# Nanobody mutations against a Tumebacillus lactoylglutathione lyase relative

The target is a putative enzyme related to lactoylglutathione lyase, from Tumebacillus.

Target sequence: MSELYKRIDTVFLPVRDLEASVAWYAEHLGMKQRWKVNGYAALDIAGGETPLTLCAVAEGEDVRPSARCVFNLYAADIQAAYQKLKDGGVTLSEMFHDDVDWFEFRDPDGHVLGVCHFAE

Starting nanobody, numbered sequentially along the chain: QVQLVESGGGLVQAGGSLRLSCAASGFDSSKYPMGWYRQAPGKEREFVAAIIGGGIFTYYADSVKGRFTISRDNAKNTVYLQMNSLKPEDTAVYYCAVLELDGDDFQNAAAYWGQGTQVTVSS

Structure prediction before any mutation:
């Protein structure tokens, strides 16, 4: 039985300053640019399947971040991930321990992103 | 290992059409910008067309806009260049390439090249 949809191909994320955001995601999350053109930049984590595509908002437009997490990253060592972001001055939540370990952080445009860990 | 194999070149009369194919292997070409370049005898290699983001964006050199169409079949890991209304000045070796785009400098974006296929357009 064929599925109409094969995958989430990318997550589009609007940003105010494309160059600054590409640099931010590379520095703090270790993402690598695959391409950048026409106000878009595709970034991924080496070995990951789904890229994040940053898109610059139009002139005069502003970013309206969602009230909740846009997407969630899995970290094998979530304490190290937390500490790295803290050391980088990134706005963080506290670490939560319920069904999984998790926290949230904000990117330069105020988007809420998540990090989780669970035994695989 | 990365490999790009072009095919579909040949001799065609002015006004005619050809379709070039670029079979990619060793990587998933749908994840990368792909492009076509050409080099005529005694000339520098020039950008022809690019396809990006699984086909979301396409770009063309001014000299081929409206006549050439780049496309891809991700299931076959293959990129195509449909060339219509061919002119003698389109005569060149055509190369498929994997691109590293950091802005709109398409001319200098190619990171890896195929072997090329000859296109000859007679007047």

However plausible, the structures and binding effects here are all predictions, not measurements.

## The CDR loops along target Q33 to N38

Step 1 makes F57D, Y59Q and L101F. With the starting design as the baseline, predicted affinity falls sharply. Binder F57 originally rests on target W35 and Y40, Y59 grazes target V37 and N38, and the backbone of L101 hydrogen-bonds to target Q33 and K36. The mutant has no reliable pose. Putting a charge against aromatic rings is one plausible cost, but the three effects cannot be separated.

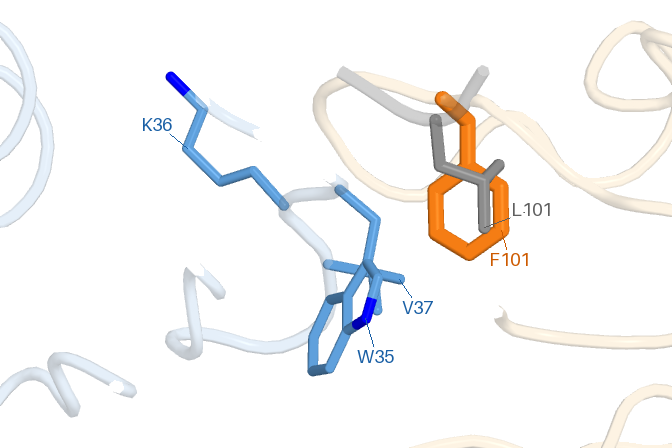
L101F near target W35, K36 and V37, with the old side chain gray, the new one orange and target residues blue. These views use one predicted model apiece and draw its polar contacts as dashes; the text follows the consensus of the predictions, so the two can differ.

Computed for step 2, D102L, F106L and A111S: much weaker binding. Binder D102 forms a salt bridge with target K36 and a hydrogen bond with target Q33, neither of which a leucine side chain can make. Binder F106 leans on target V37, while A111 has no stable partner. The new geometry is uncertain, so the lost charge is only a suspect.

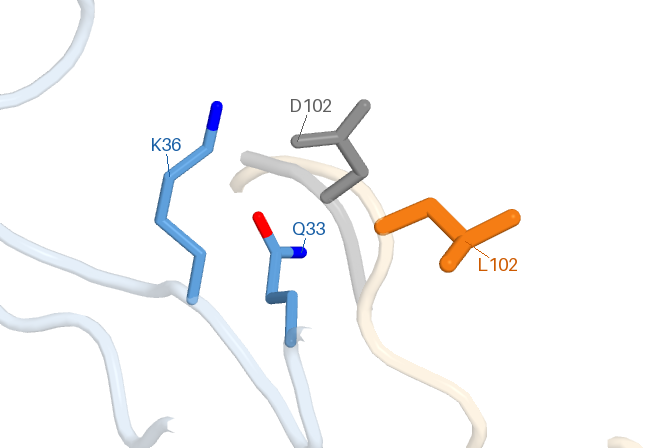
D102L beside target Q33 and K36.

Swap in Y32D, I52T and G103D at step 3, and the nanobody ends up a weaker predicted binder, with no trustworthy placement. In the incumbent, Y32 packs against and hydrogen-bonds to target R34, I52 covers target W35, and G103 pairs backbones with target K36. The mutations remove packing surface and add a side chain where the backbones meet; either could hurt.

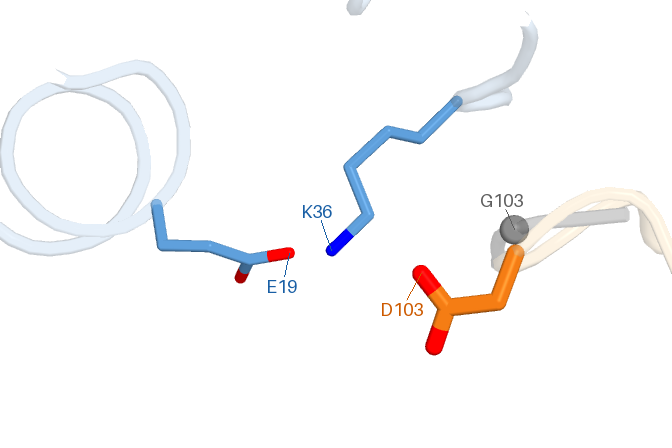
G103D with target E19 and K36.

Step 4 tries Y59S, L101Y and G103Y, which greatly lower modelled affinity relative to the incumbent. Binder Y59 makes only light contact, but L101 and G103 both hydrogen-bond to the backbone of target K36. Two bulky rings may crowd that pairing, though no dependable pose is available to confirm it.

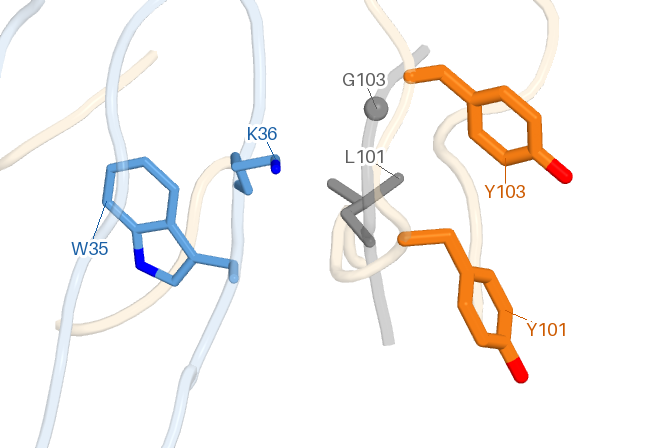
L101Y and G103Y near target W35 and K36.

For step 5, P33G and L101Q, the calculation gives far weaker binding and no settled complex. Glycine removes the proline ring that sits on target W35 and may loosen CDR1, while glutamine makes binder position 101 polar. The starting design remains the incumbent.

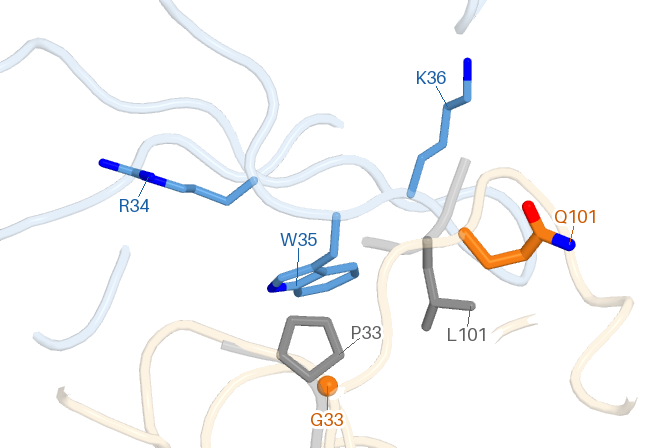
L101Q and P33G around target R34, W35 and K36.

## CDR2 and CDR3 around target D9, F12 and W35

Put in I52L and G54S at step 6, and the nanobody becomes a stronger predicted binder. Binder L52 keeps the contact with target W35 and also reaches target V37. Where glycine had no lasting contact, S54 hydrogen-bonds to target D9, a carboxylate well suited to a hydroxyl. Binder F57 also gains packing against target F12. Either mutation could be responsible, and both are carried forward.

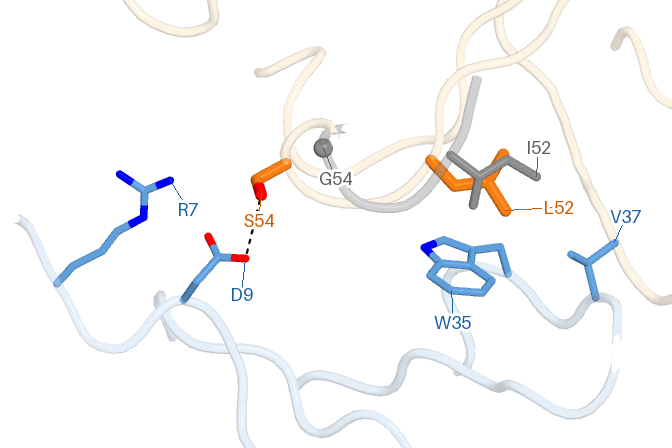
I52L and G54S with target R7, D9, W35 and V37.

Against this new incumbent, step 7's L101V and D104S steeply lower predicted affinity. Binder L101 now lies against target V37 as well as pairing with target K36, and D104 hydrogen-bonds to the backbone of target N38. Both replacements are shorter and may fail to reach their partners, but the mutant cannot be placed with confidence.

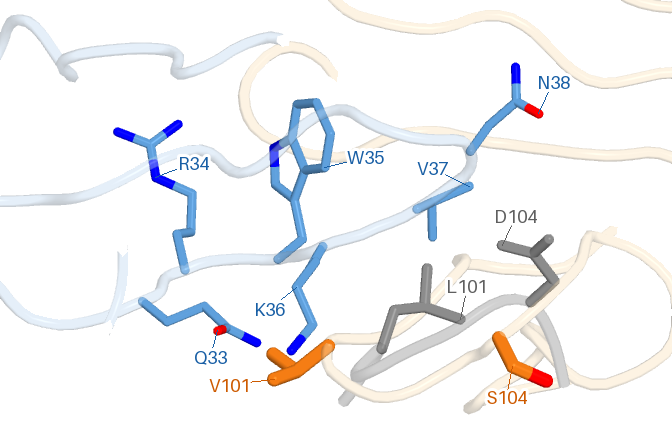
L101V and D104S along target Q33 to N38.

Computed for step 8, G53A, Y59N and G103S: much weaker binding, with the pose unresolved. In the incumbent, G53 skims target W35, Y59 packs against target V37 and N38, and G103 bonds to the backbone of target K36. Replacing two glycines may restrict the loops close to the target, and asparagine offers less packing surface than tyrosine.

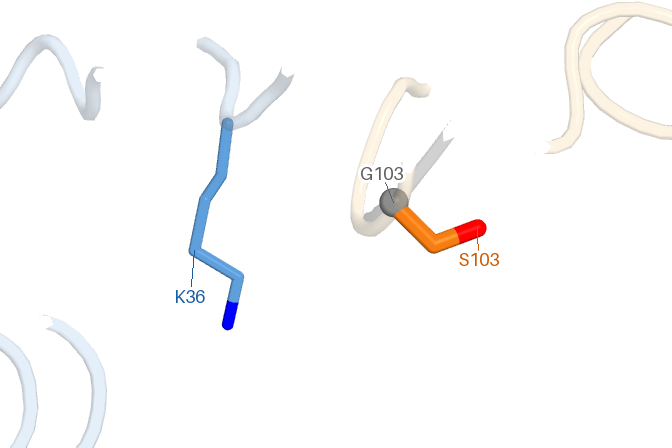
G103S next to target K36.

With Y32T, I56L and L101I swapped in at step 9, the nanobody is expected to bind more strongly. Binder I101 retains the backbone bond to target K36 and the packing against target V37, and adds target W35. Branching nearer the backbone, with no loss of size, may suit this spot. Binder L56 still meets target F12, T32 gives up a faint contact with target R34, and L52 lets go of target V37. All three mutations join the incumbent.

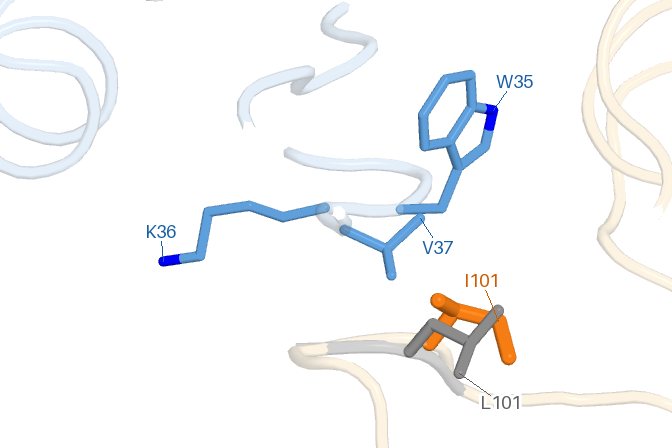
L101I beside target W35, K36 and V37.

Step 10 introduces G53F, F57I and D102H, and predicted affinity drops far below the incumbent's. No convincing pose emerges, and each mutation has a possible cost. Binder position 53 gains a large ring close to target W35, position 57 loses the ring that spans target F12, W35 and Y40, and position 102 loses the negative charge facing target K36.

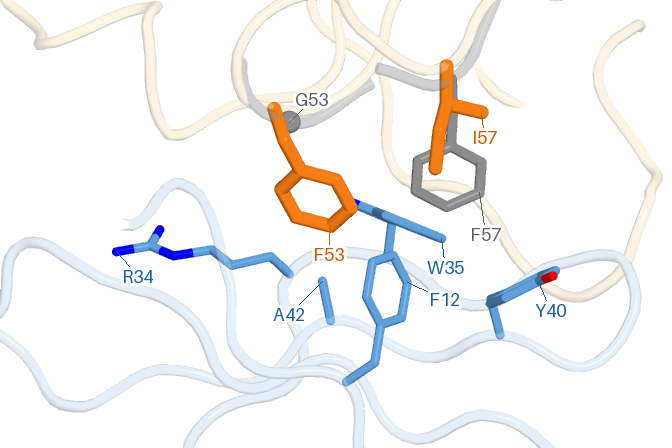
F57I and G53F laid onto the earlier design's pose, with target F12, R34, W35, Y40 and A42.

The prediction for step 11, T32Y, L56I and Q107A, is weaker binding. Binder Y32 again brushes target R34, I56 still meets target F12, and position 107 has no persistent contact either way. The unchanged I101 loses its packing against target W35, which suggests that this contact depends on the surrounding loops as well as on isoleucine itself.

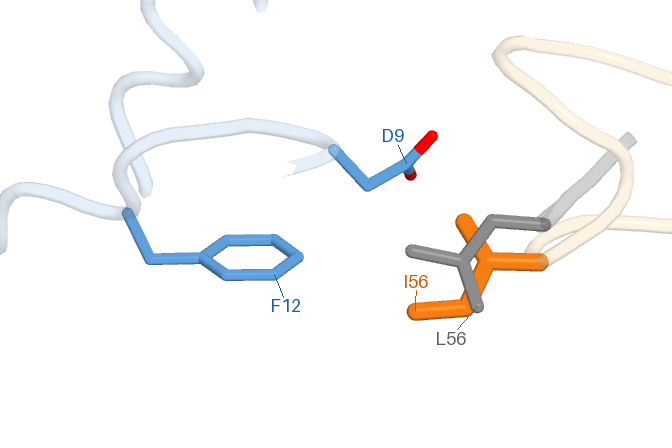
L56I near target D9 and F12.

## CDR2 and CDR3 near target F12, V37 and N38

Swap in L56E, Y59F and F106N at step 12, and the result is a far weaker predicted binder whose placement is unclear. Binder L56 and Y59 pack against target F12 and V37 respectively, and F106 only just reaches that valine. Polar replacements at 56 and 106 plausibly suit these nonpolar partners poorly; the effect of removing the hydroxyl at 59 is not isolated.

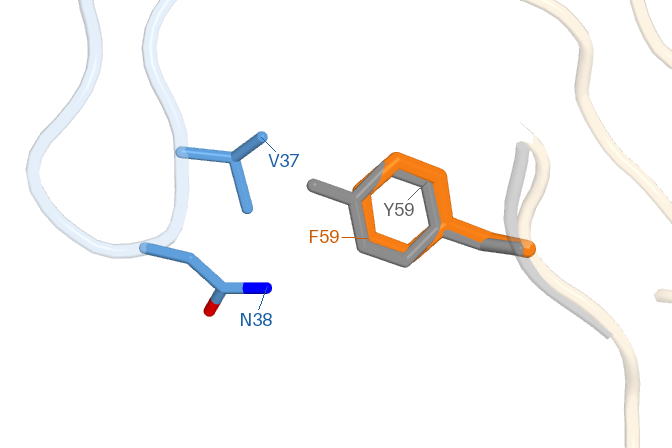
Y59F laid onto the earlier design's pose, beside target V37 and N38.

Step 13 combines S54L, Y59L and D102A, greatly lowering computed affinity from the incumbent's level. The binder loses both the hydroxyl that bonds to target D9 and the carboxylate that pairs with target K36, and the ring against target V37 becomes a leucine. The polar losses are a reasonable explanation, although the mutant yields no firm pose.

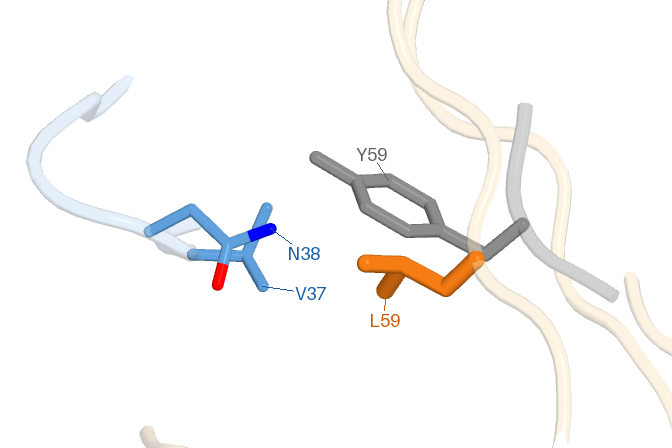
Y59L with target V37 and N38.

Computed for step 14, S29F, Y59L and D104E: tighter binding. Binder F29, like the serine, has no steady partner. Binder L59 trades packing against target V37 for a light touch on target N38, and E104 grazes both, as aspartate did. These local contacts do not explain the gain. Elsewhere, binder K31 gains packing against target D44 and binder F57 against target T53, hinting at a small shift in fit. All three mutations are kept, so Y59L is tolerated in at least this combination.

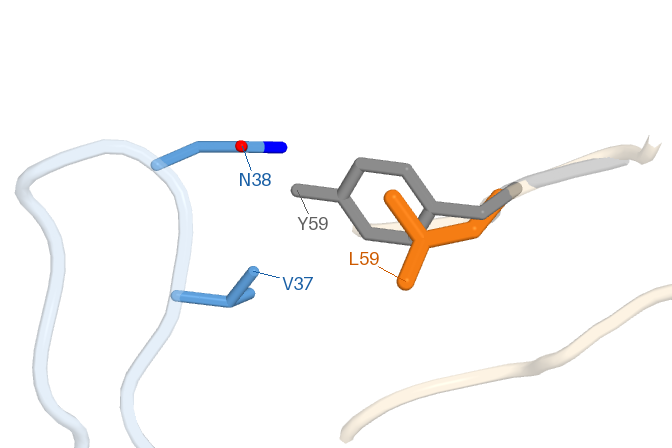
Y59L beside target V37 and N38.

Add G53S and L56P at step 15, and the nanobody ends up a weaker binder in the model. New hydrogen bonds link binder S53 to target R34, S54 to target W35, G55 to target D9 and D102 to target Q33. However, P56 leaves target F12, and binder K31 loses its packing and salt bridge with target D44, while also escaping the like charge of target R34. The added bonds apparently do not repay these losses.

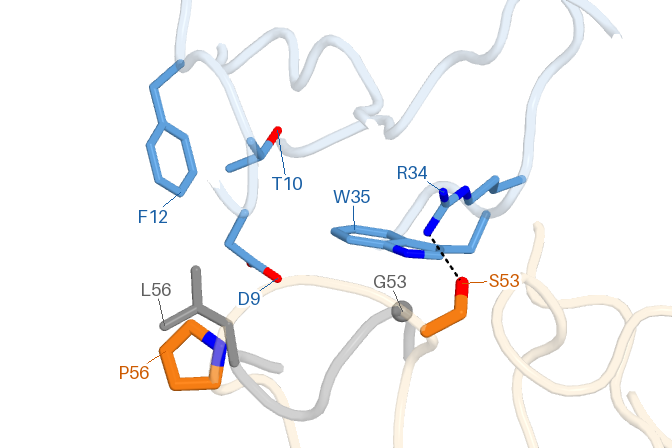
G53S and L56P with target D9, T10, F12, R34 and W35.

Step 16 makes L56I, L59Y and I101L. With the incumbent as the baseline, predicted affinity falls a long way, and no reliable pose remains. The mutations alter the side chains on target F12, beside target N38, and across target W35 and V37. All three restore starting residues, so their fit seems to depend on the rest of the binder.

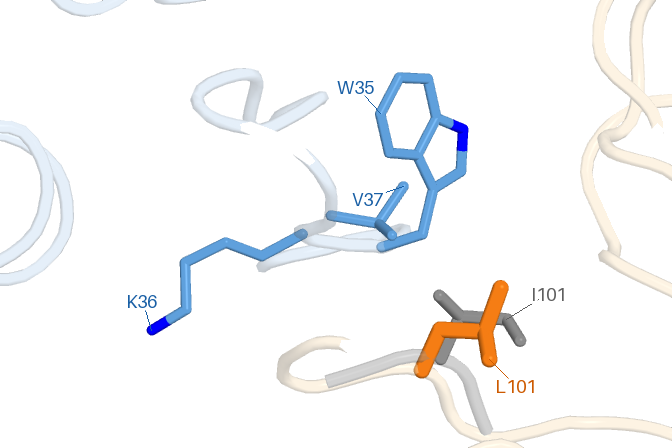
I101L near target W35, K36 and V37.

## The whole interface

The best design is the incumbent from step 14, carrying S29F, Y32T, I52L, G54S, I56L, Y59L, L101I and D104E. Its predicted binding is far better than the start's, and its interface is modelled with moderate confidence.

Final sequence: QVQLVESGGGLVQAGGSLRLSCAASGFDFSKTPMGWYRQAPGKEREFVAAILGSGLFTLYADSVKGRFTISRDNAKNTVYLQMNSLKPEDTAVYYCAVLEIDGEDFQNAAAYWGQGTQVTVSS

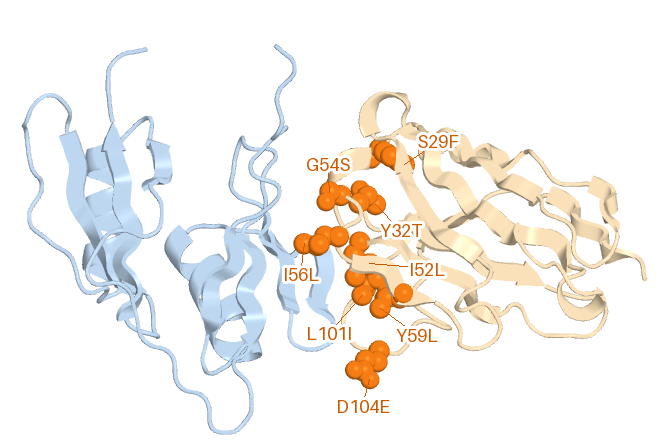
The final complex, with the target pale blue, the binder pale orange and side chains that differ from the start as orange spheres.

The predictions favor nonpolar cover for target F12, W35, V37 and Y40. Binder P33, L52 and I101 surround the tryptophan, L56 meets the phenylalanine, an aromatic F57 spans all three rings, and I101 and F106 cover the valine.

Around this patch they favor matched polar partners: a small hydroxyl at binder 54 for target D9, an acid at 102 for target K36, and a lysine at 31 for target D44 and the backbone of target G48. Binder I101 and G103 hold CDR3 against the backbone of target K36.

Because every step changes several residues, what to avoid is an inference. The predictions disfavor combinations that put polar groups on the nonpolar patch, replace binder G53 or G103, or remove the charge of binder D102. They also disfavor gaining hydrogen bonds at the expense of existing packing and a salt bridge.